How do you get a small protein to grip a surface where greasy side chains sit right beside carboxylates? Covering one tends to take water away from the other. That is the problem posed by the Protein Smg homolog from Halorhodospira halophila, and the binder here is an 86-residue helical minibinder. Every structure and outcome below is a computer prediction, with nothing measured at the bench.

Target sequence: MKQNVFEVLMYLFENYLYNDEEPGDRDSLESELHEAGFSAMEIRKAFEWLDALADSRVLPAAPSGKSSIRLFGEPELARLDTETRGFILYLEQVGILTAESRELVLDRILALDDHEVDLDTVKWVILMVLFNRPGEEEAYNWMENLMFDVPTHLVH

Starting binder: SPGRRRIVTPEEHAEMRADLKELLQTSRAIRREFQRQGISYEEFLEAAKAFFRALRAAIRERDVEEFHRIFDEWREFAREVEEALQ

This is the structural model for those sequences.
């Protein structure tokens, strides 16, 4: 059970999805991942995760309907500690996440195989979600500040 | 030599990710010291971001040797800044 789907996602993101370089077709990417030493199961699950992300981008999310504080369900409480949940809510409060992208982030976190997901992993999932949306240049602008933990209200 | 691009193993990739995380952690620690002393850290932060971008570019090019060269430069730069803050 020591699968590392997230490691495959990071490999793809760091080499293709974050940059403006176009990746090759899926068969070429799968061959590269196999040659690198990732297992067929890890590769399959990673592409399934990415396919679901792409599908969610074009599908309407359930309306949040409310600006009230989002309550977390049992699966989310099992995977995310209080600090990480607070971080997600904070990003929504300051407008980096919308209710729609917040729900997509949570959905993509729950689709990972990991028992618990630490804050660093959540930051990368957030970037993958936001990079996959219109306005990629805006994601580049704040991505470094997110990773460096630089509050935008403190830096001018 | 085989040029700048080659297959990067999962182990090599994980090591480079760990090094990026170390850069981020070191940057945060140094910035806290700037803040404690009341000194602006803007120039340091921009340098740290430049190292971060260069390291990620080396990952994209699959250039493990260049990655480690840049990371060694980062470590030396960070050490010099830490010494200057003492």
């Amino acid at each position: 059970m020591k699968q590392n789907v997230f490691e495959v996602l990071m490999y793809l993101f760091e080499n293709y999805l974050y940059n403006d370089e176009e990746p090759g077709d899926r068969d070429s990417l799968e061959s590269e991942l196999h040659e690198a030493g990732f297992s067929a199961m890890e590769i399959r699950k990673a592409f399934e995760w990415l396919d679901a992300l792409a599908d969610s981008r074009v599908l309407p999310a359930a309306p949040s309907g409310k600006s009230s504080i989002r309550l977390f369900g049992e699966p989310e409480l099992a995977r995310l500690d209080t600090e990480t949940r607070g971080f997600i809510l904070y990003l929504e409060q300051v407008g980096i996440l919308t209710a729609e992208s917040r729900e997509l982030v949570l959905d993509r976190i729950l689709a990972l195989d990991d028992h618990e997901v630490d804050l660093d992993t959540v930051k990368w999932v957030i970037l993958m979600v936001l990079f996959n949306r219109p306005g990629e240049e805006e994601a580049y602008n704040w991505m470094e500040n997110l990773m460096f933990d630089v509050p935008t209200h403190l830096v001018h | 030599s085989p040029g700048r691009r080659r297959i990067v193993t999962p182990e090599e990739h994980a090591e480079m990710r760990a090094d990026l995380k170390e850069l981020l952690q070191t940057s945060r620690a140094i910035r806290r010291e700037f803040q404690r002393q009341g000194i602006s850290y803007e120039e340091f932060l921009e340098a740290a971001k430049a190292f971060f971008r260069a390291l990620r570019a080396a990952i994209r090019e699959r250039d493990v040797e260049e990655f480690h060269r840049i990371f060694d430069e980062w470590r030396e730069f960070a050490r010099e800044v830490e010494e200057a803050l003492q």

At the outset, the early part of binder helix 1 lies against target M10, Y11 and F38. Further along, binder L23 and L24 join A48 and F52 of helix 2 around target F148. Each variant is made from, and compared with, the best binder so far, which I'll call the working design.

Consider P10K, R17M and R31A, all in helix 1. Predicted affinity rises relative to the start, and this becomes the working design. K10 keeps the proline's contact with target G37 and F38, adding a backbone hydrogen bond to A36 and a salt bridge to E42. M17 gives up the arginine's salt bridge to target E7 and lies against M10 and E14, while A31 loses a hydrogen bond to the target F148 backbone. The gain can't be assigned to any one change here.

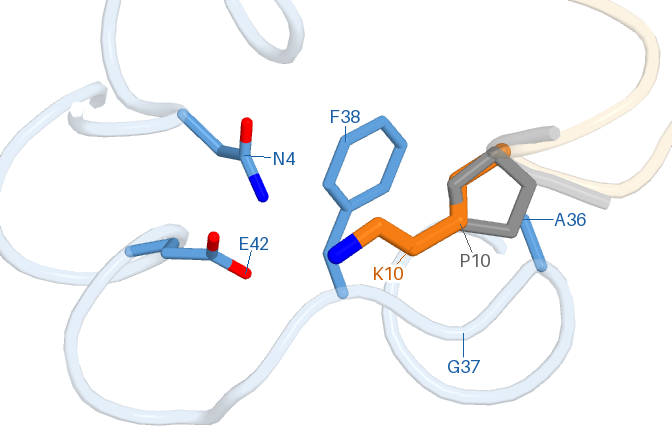
P10K near target A36, G37, F38 and E42, with the old side chain gray, the new one orange and target residues blue. Throughout, dashed lines are the polar contacts of just the one model drawn; the text goes by what most predictions agree on, which may be fewer bonds.

H13I with Q25H likely makes a slightly tighter binder, and both helix 1 changes are carried forward. The pose shifts, and position 13 goes from touching target M10 and Y11 to touching Y11 and F38, reasonable neighbors for an aliphatic side chain. H25 makes a hydrogen bond to target D120, which the glutamine only grazed. Either could supply the small gain.

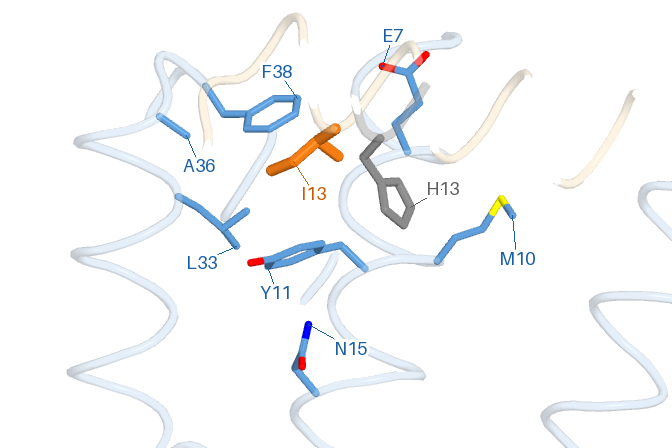
H13I among target M10, Y11, L33 and F38.

The D19A and L23F variant probably binds about equally well, so the working design stays put. Both sit in helix 1. Position 19 has no lasting contact with the target as aspartate or alanine, and position 23 rests against target F148 as leucine or phenylalanine.

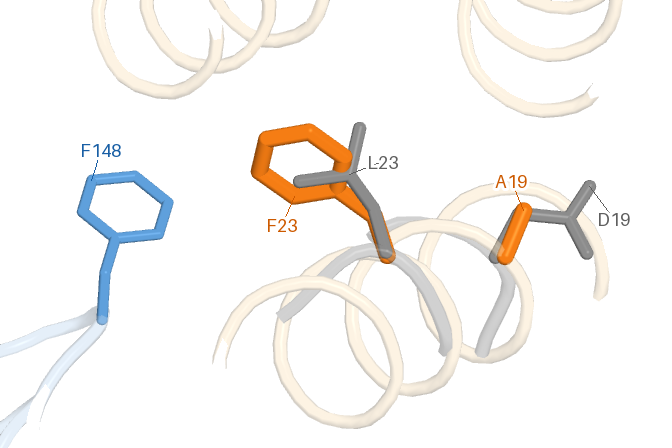
L23F and D19A, shown with target F148.

R32V with I59H appears highly detrimental to predicted binding and is dropped. In helix 1, V32 keeps the contact with target V150 and adds P151. In helix 2, H59 meets target Y11 and E14 just as the isoleucine did, but binder I13 and M17 both come away from Y11. A polar ring may disturb the packing around that tyrosine, though R32V could share the blame.

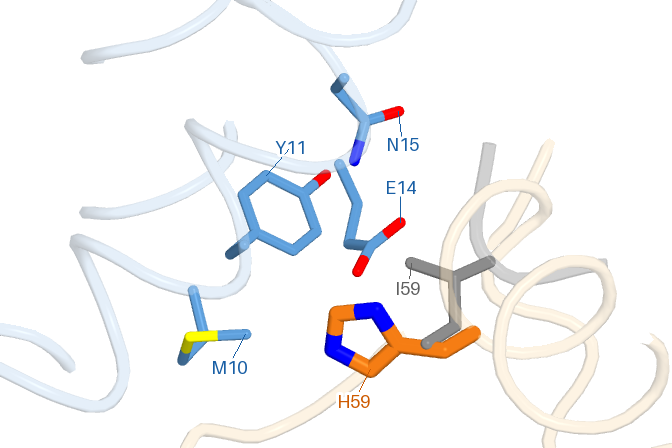
I59H beside target M10, Y11, E14 and N15.

Take A14N in helix 1 and R60H in helix 2. Computed affinity falls, and neither is kept. The alanine only brushed target E7, whereas N14 contacts it and hydrogen bonds to N4. H60 trades a salt bridge with target E14 and contact with Y18 for hydrogen bonds to N19 and E21. Binder R53 also loses its bridge to target E144, so the new hydrogen bonds may not repay the lost charge pairing.

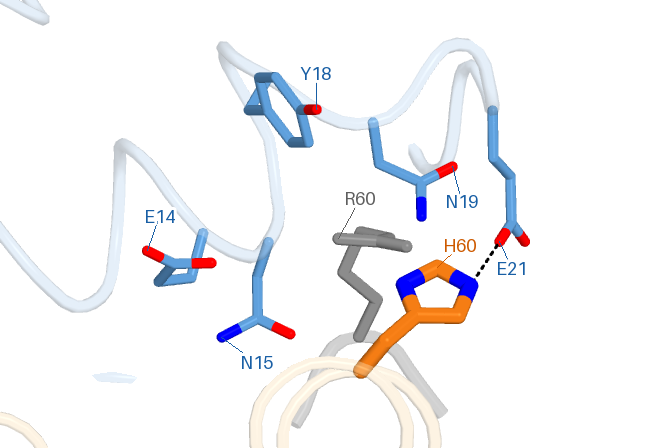
R60H with target E14, Y18, N19 and E21.

I13F with F52L likely loosens binding slightly, so the pair is left behind. F13 spreads across target E7, M10, Y11 and E14 but leaves F38. In helix 2, the smaller L52 retains target F148 and no longer reaches W124. Losing that aromatic contact is a plausible cost, although it can't be separated from the change at 13.

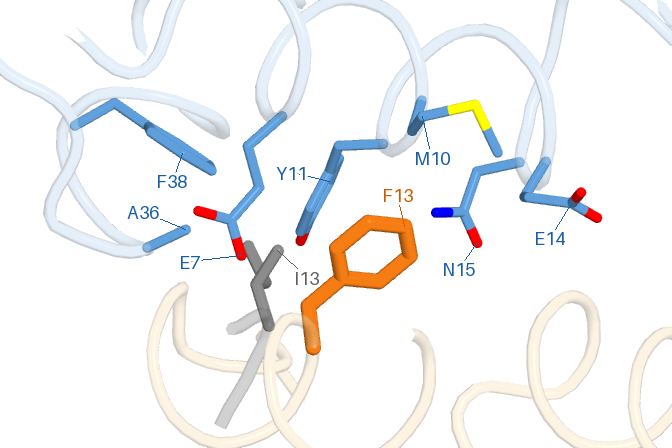
I13F amid target E7, M10, Y11, E14 and F38.

The I13H, S27A and Y41P variant probably binds about as well as the working design, which stands. In a shifted pose, H13 touches target M10 and Y11 in place of Y11 and F38. A27 in helix 1 settles against target F148, which the serine scarcely reached, and P41 in the loop gives up a marginal contact with target D149. These exchanges may be minor or may cancel.

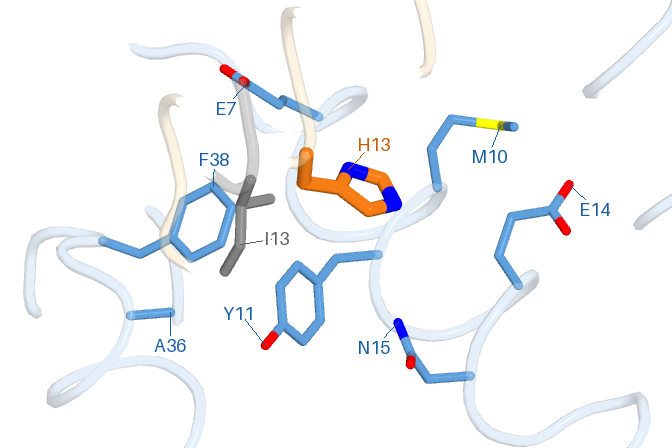
I13H near target M10, Y11, E14 and F38.

Together, I7K, L24N and A48I appear very harmful to modelled binding and are discarded. The complex can't be placed reliably, so there are no new contacts to read. In the working design, I7 in the N-terminal loop touches target E35, L24 covers M147 and F148, and A48 also meets F148. A polar amide at 24 or crowding at 48 could spoil that hydrophobic patch, but both are guesses.

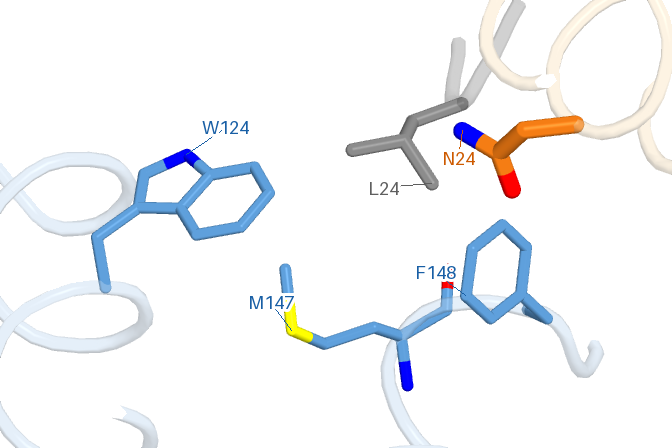
L24N, shown with target W124, M147 and F148.

Consider I13H alone. Predicted affinity is neither raised nor lowered, and I13 stays. The histidine again swaps target F38 for M10 while keeping Y11, and the pose shifts. Since undoing H13I costs nothing evident, Q25H may have been the more useful half of that earlier pair, though the gain was small to begin with.

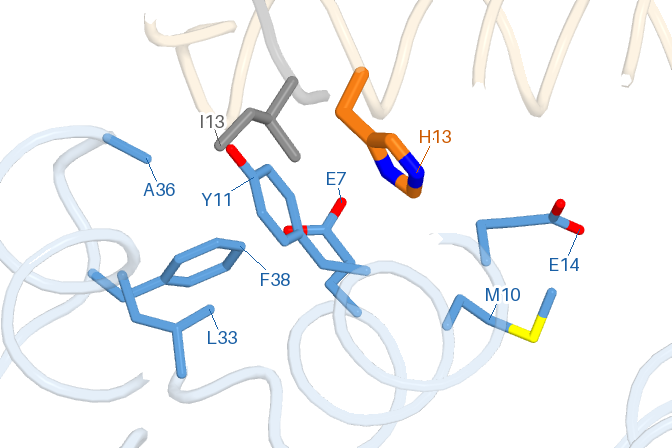
I13H with target M10, Y11, L33 and F38.

L23F by itself likely makes the binder slightly tighter, and it joins the working design. Position 23 still touches target F148, now ring against ring, while binder S27 and R28 also close onto F148 and R28 gains contact with target D149. A snugger enclosure is a reasonable explanation. The same change showed no benefit alongside D19A, so I wouldn't lean hard on it.

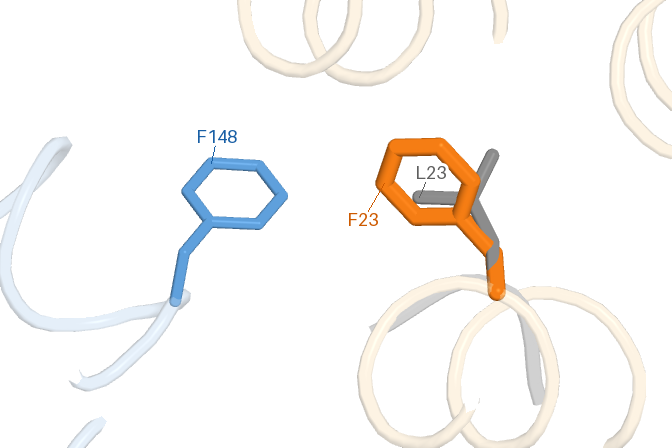
L23F next to target F148.

The I13H, A31L and A48L variant probably binds about equally and isn't adopted. H13 leaves target F38, touches E7, M10 and Y11, and hydrogen bonds to the Y11 backbone. L31 reaches target F148, where the alanine only skimmed V150, and L48 keeps its F148 contact. So position 48 can accept a larger residue in this combination, but more hydrocarbon around F148 brings no net gain.

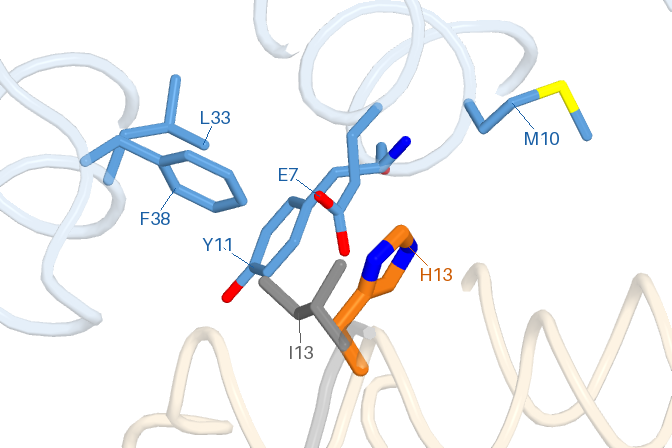
I13H beside target E7, M10, Y11 and F38.

M17Y, S27Y and I59T appear strongly detrimental to computed binding, and none is retained. The pose shifts, with Y17 leaving target E7 for F6 and a hydrogen bond to T121 while still touching M10. Y27 adds a hydrogen bond to the target F148 backbone, and T59 keeps target E14 but loses Y11. Binder L20 and L24 both lose target W124, and L24 also loses M147. The bulky tyrosines may lever helix 1 out of place, though the smaller, polar residue at 59 could also matter.

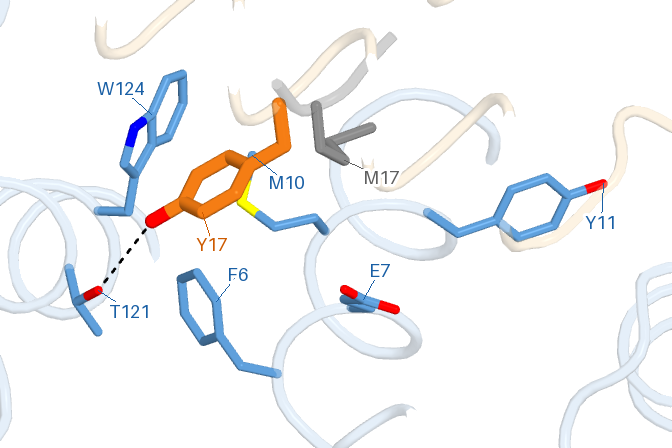
M17Y among target F6, E7, M10, T121 and W124.

Now take M17R, which restores the starting residue. Predicted affinity drops sharply, so M17 stays. The arginine keeps contact with target E7 and M10, adds F6, and forms a salt bridge with E7. Further along the helix, however, binder L20 and L24 lose target W124, and H25 loses its hydrogen bond to D120. My reading is that methionine lets helix 1 seat properly, which is worth more than a local charge pair. It also suggests that R17M contributed to the first gain.

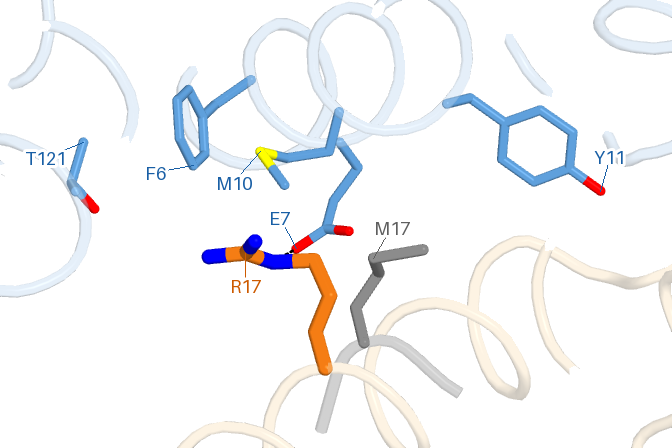
M17R near target F6, E7, M10 and Y11.

I13F, Q35L and E82Q likely make a looser binder, and the working design is unchanged. F13 again leaves target F38, this time for E7 and M10, keeping Y11. Position 35 in helix 1 touches target P151 either way, and position 82 in helix 3 has no stable contact before or after. Elsewhere, binder L24 loses target W124. Both variants with F13 are predicted to be weaker, which casts suspicion on its bulk without isolating it.

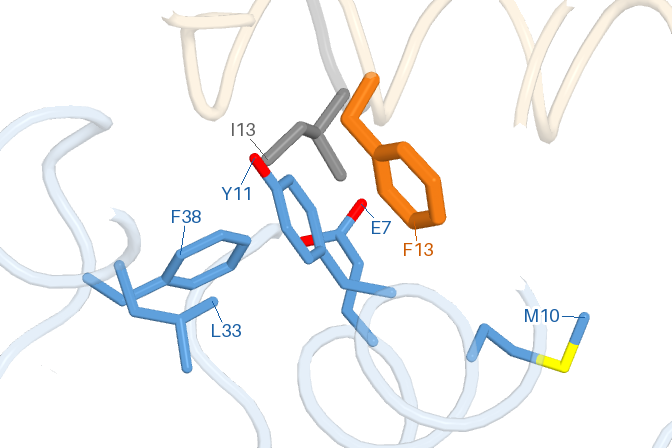
I13F with target E7, M10, Y11 and F38.

The R56V variant probably binds much worse and is set aside. From helix 2, the arginine lies along target E14, forms a salt bridge with it and hydrogen bonds to Y140. Valine touches target E14 and L17 but can make neither polar interaction. Binder L20 also loses target W124, and R28 loses its bridge to D149. The cost could come from lost charge, shorter reach or valine's poor fit to a helix.

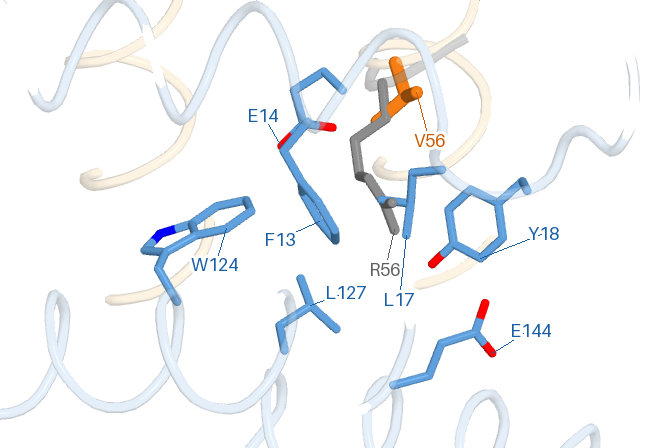
R56V amid target E14, L17, Y18 and W124.

I7N appears inconsequential for predicted binding, so I7 remains. This loop position trades a packing contact with target E35 for a hydrogen bond to the same residue, and either seems adequate. The bond from binder H25 to target D120 also disappears without evident penalty, which argues against treating it as essential.

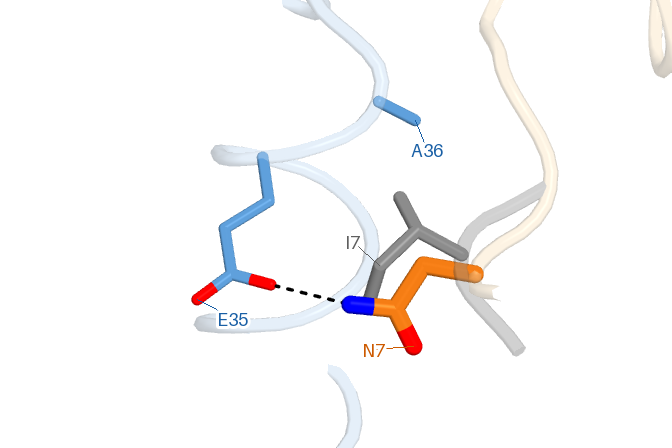
I7N beside target E35 and A36.

Consider K10T, L24W and I59Y. Modelled affinity is greatly lowered, and the changes are dropped. The binder takes a different pose altogether. T10 lands on target F47, L50 and D51 instead of A36 through F38, and Y59 on F131 and N132 instead of Y11 and E14. W24 keeps target M147 but exchanges W124 and F148 for K123 and L127. Perhaps the larger rings don't fit the original arrangement, but the contacts can't say which change drives the move.

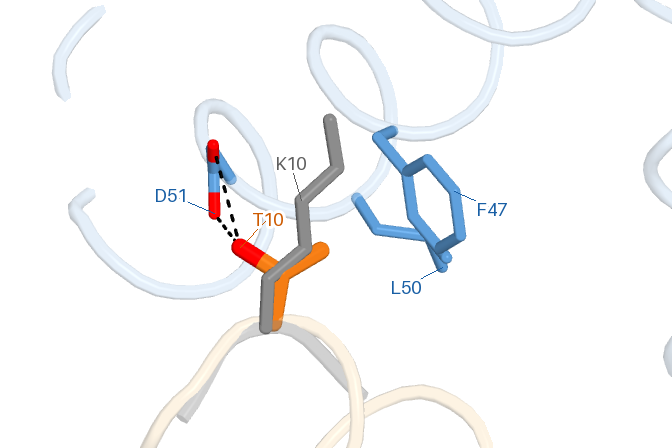
K10T with target F47, L50 and D51, the old binder overlaid on the new pose.

K10D with R28Y likely makes a far looser binder and goes no further. No dependable bound structure emerges. In the working design, K10 sits against target A36 through F38, while R28 bridges to D120 and D149 and hydrogen bonds to the M147 backbone. Removing both positive charges and adding a carboxylate would be expected to hurt against this acidic surface, though each change's share is unknown.

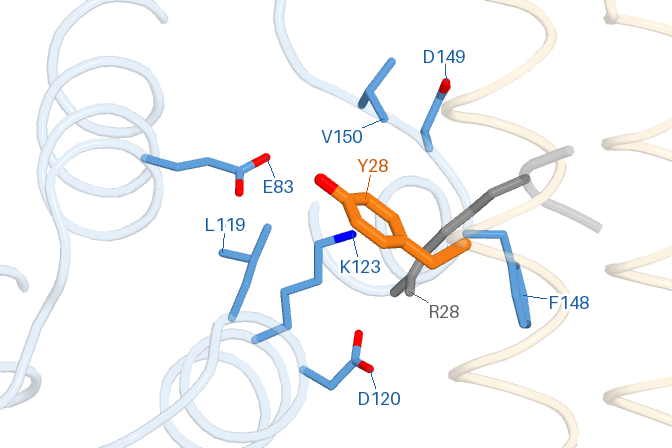
R28Y, shown with target D120, K123, F148 and D149.

The I13H and R56M variant probably binds about equally, leaving the working design in place. The pose shifts, and H13 trades target F38 for M10 and a hydrogen bond to E14. M56 gives up the arginine's interactions with target E14 and Y140 and lies against W124. Set beside R56V, this suggests that a long, flexible side chain matters more at 56 than charge does, although H13 may be compensating.

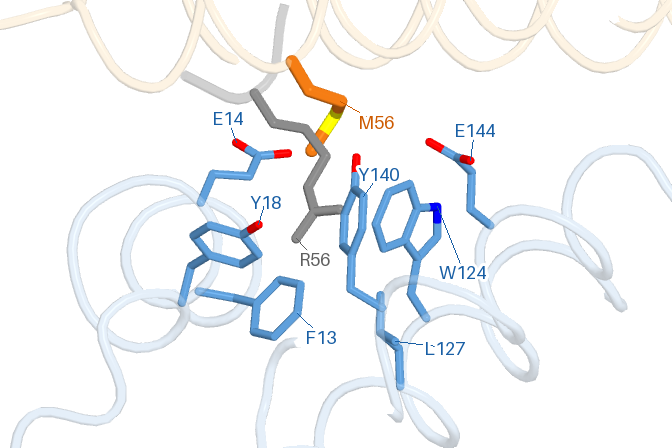
R56M among target E14, Y18, W124 and Y140.

The best design overall therefore carries P10K, H13I, R17M, L23F, Q25H and R31A. It is predicted to bind far better than the start, with moderate confidence in the modelled interface.

Final binder: SPGRRRIVTKEEIAEMMADLKEFLHTSRAIAREFQRQGISYEEFLEAAKAFFRALRAAIRERDVEEFHRIFDEWREFAREVEEALQ

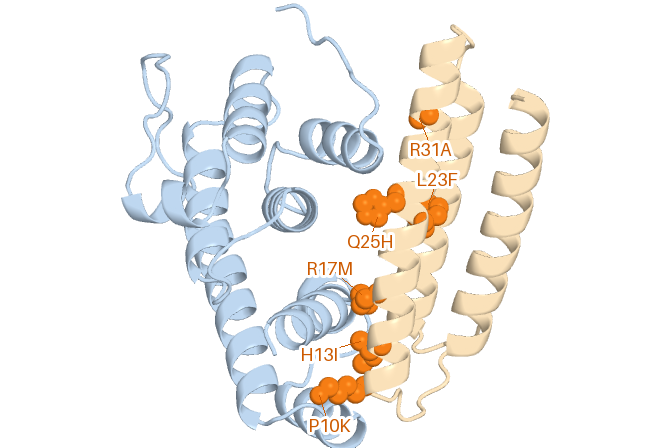
The whole final complex, with the target pale blue, the binder pale orange and side chains that differ from the start as orange spheres.

For this target, the predictions favor a hydrophobic center with positive charge around its edge. Binder L20, L24 and F52 cover target W124, while F23, L24, A48 and F52 surround F148, with a slight preference for phenylalanine over leucine at 23. The clearest single-change evidence favors methionine over arginine at binder 17, against target M10, and arginine over valine at 56, where methionine may also serve. Combined changes more tentatively support keeping I59 against target Y11, K10 beside G37 and F38, R28 paired with D120 and D149, and R60 paired with E14. Binder position 7 tolerates isoleucine or asparagine, and 13 tolerates isoleucine or histidine.

The predictions disfavor the combinations that put large aromatics at binder 13, 17, 24 or 59, put polar residues at 24 or 59, or remove the positive charges at 10, 28 or 60. They also give little reward for a new hydrogen bond or salt bridge when it comes with helix 1 losing its hold on target W124.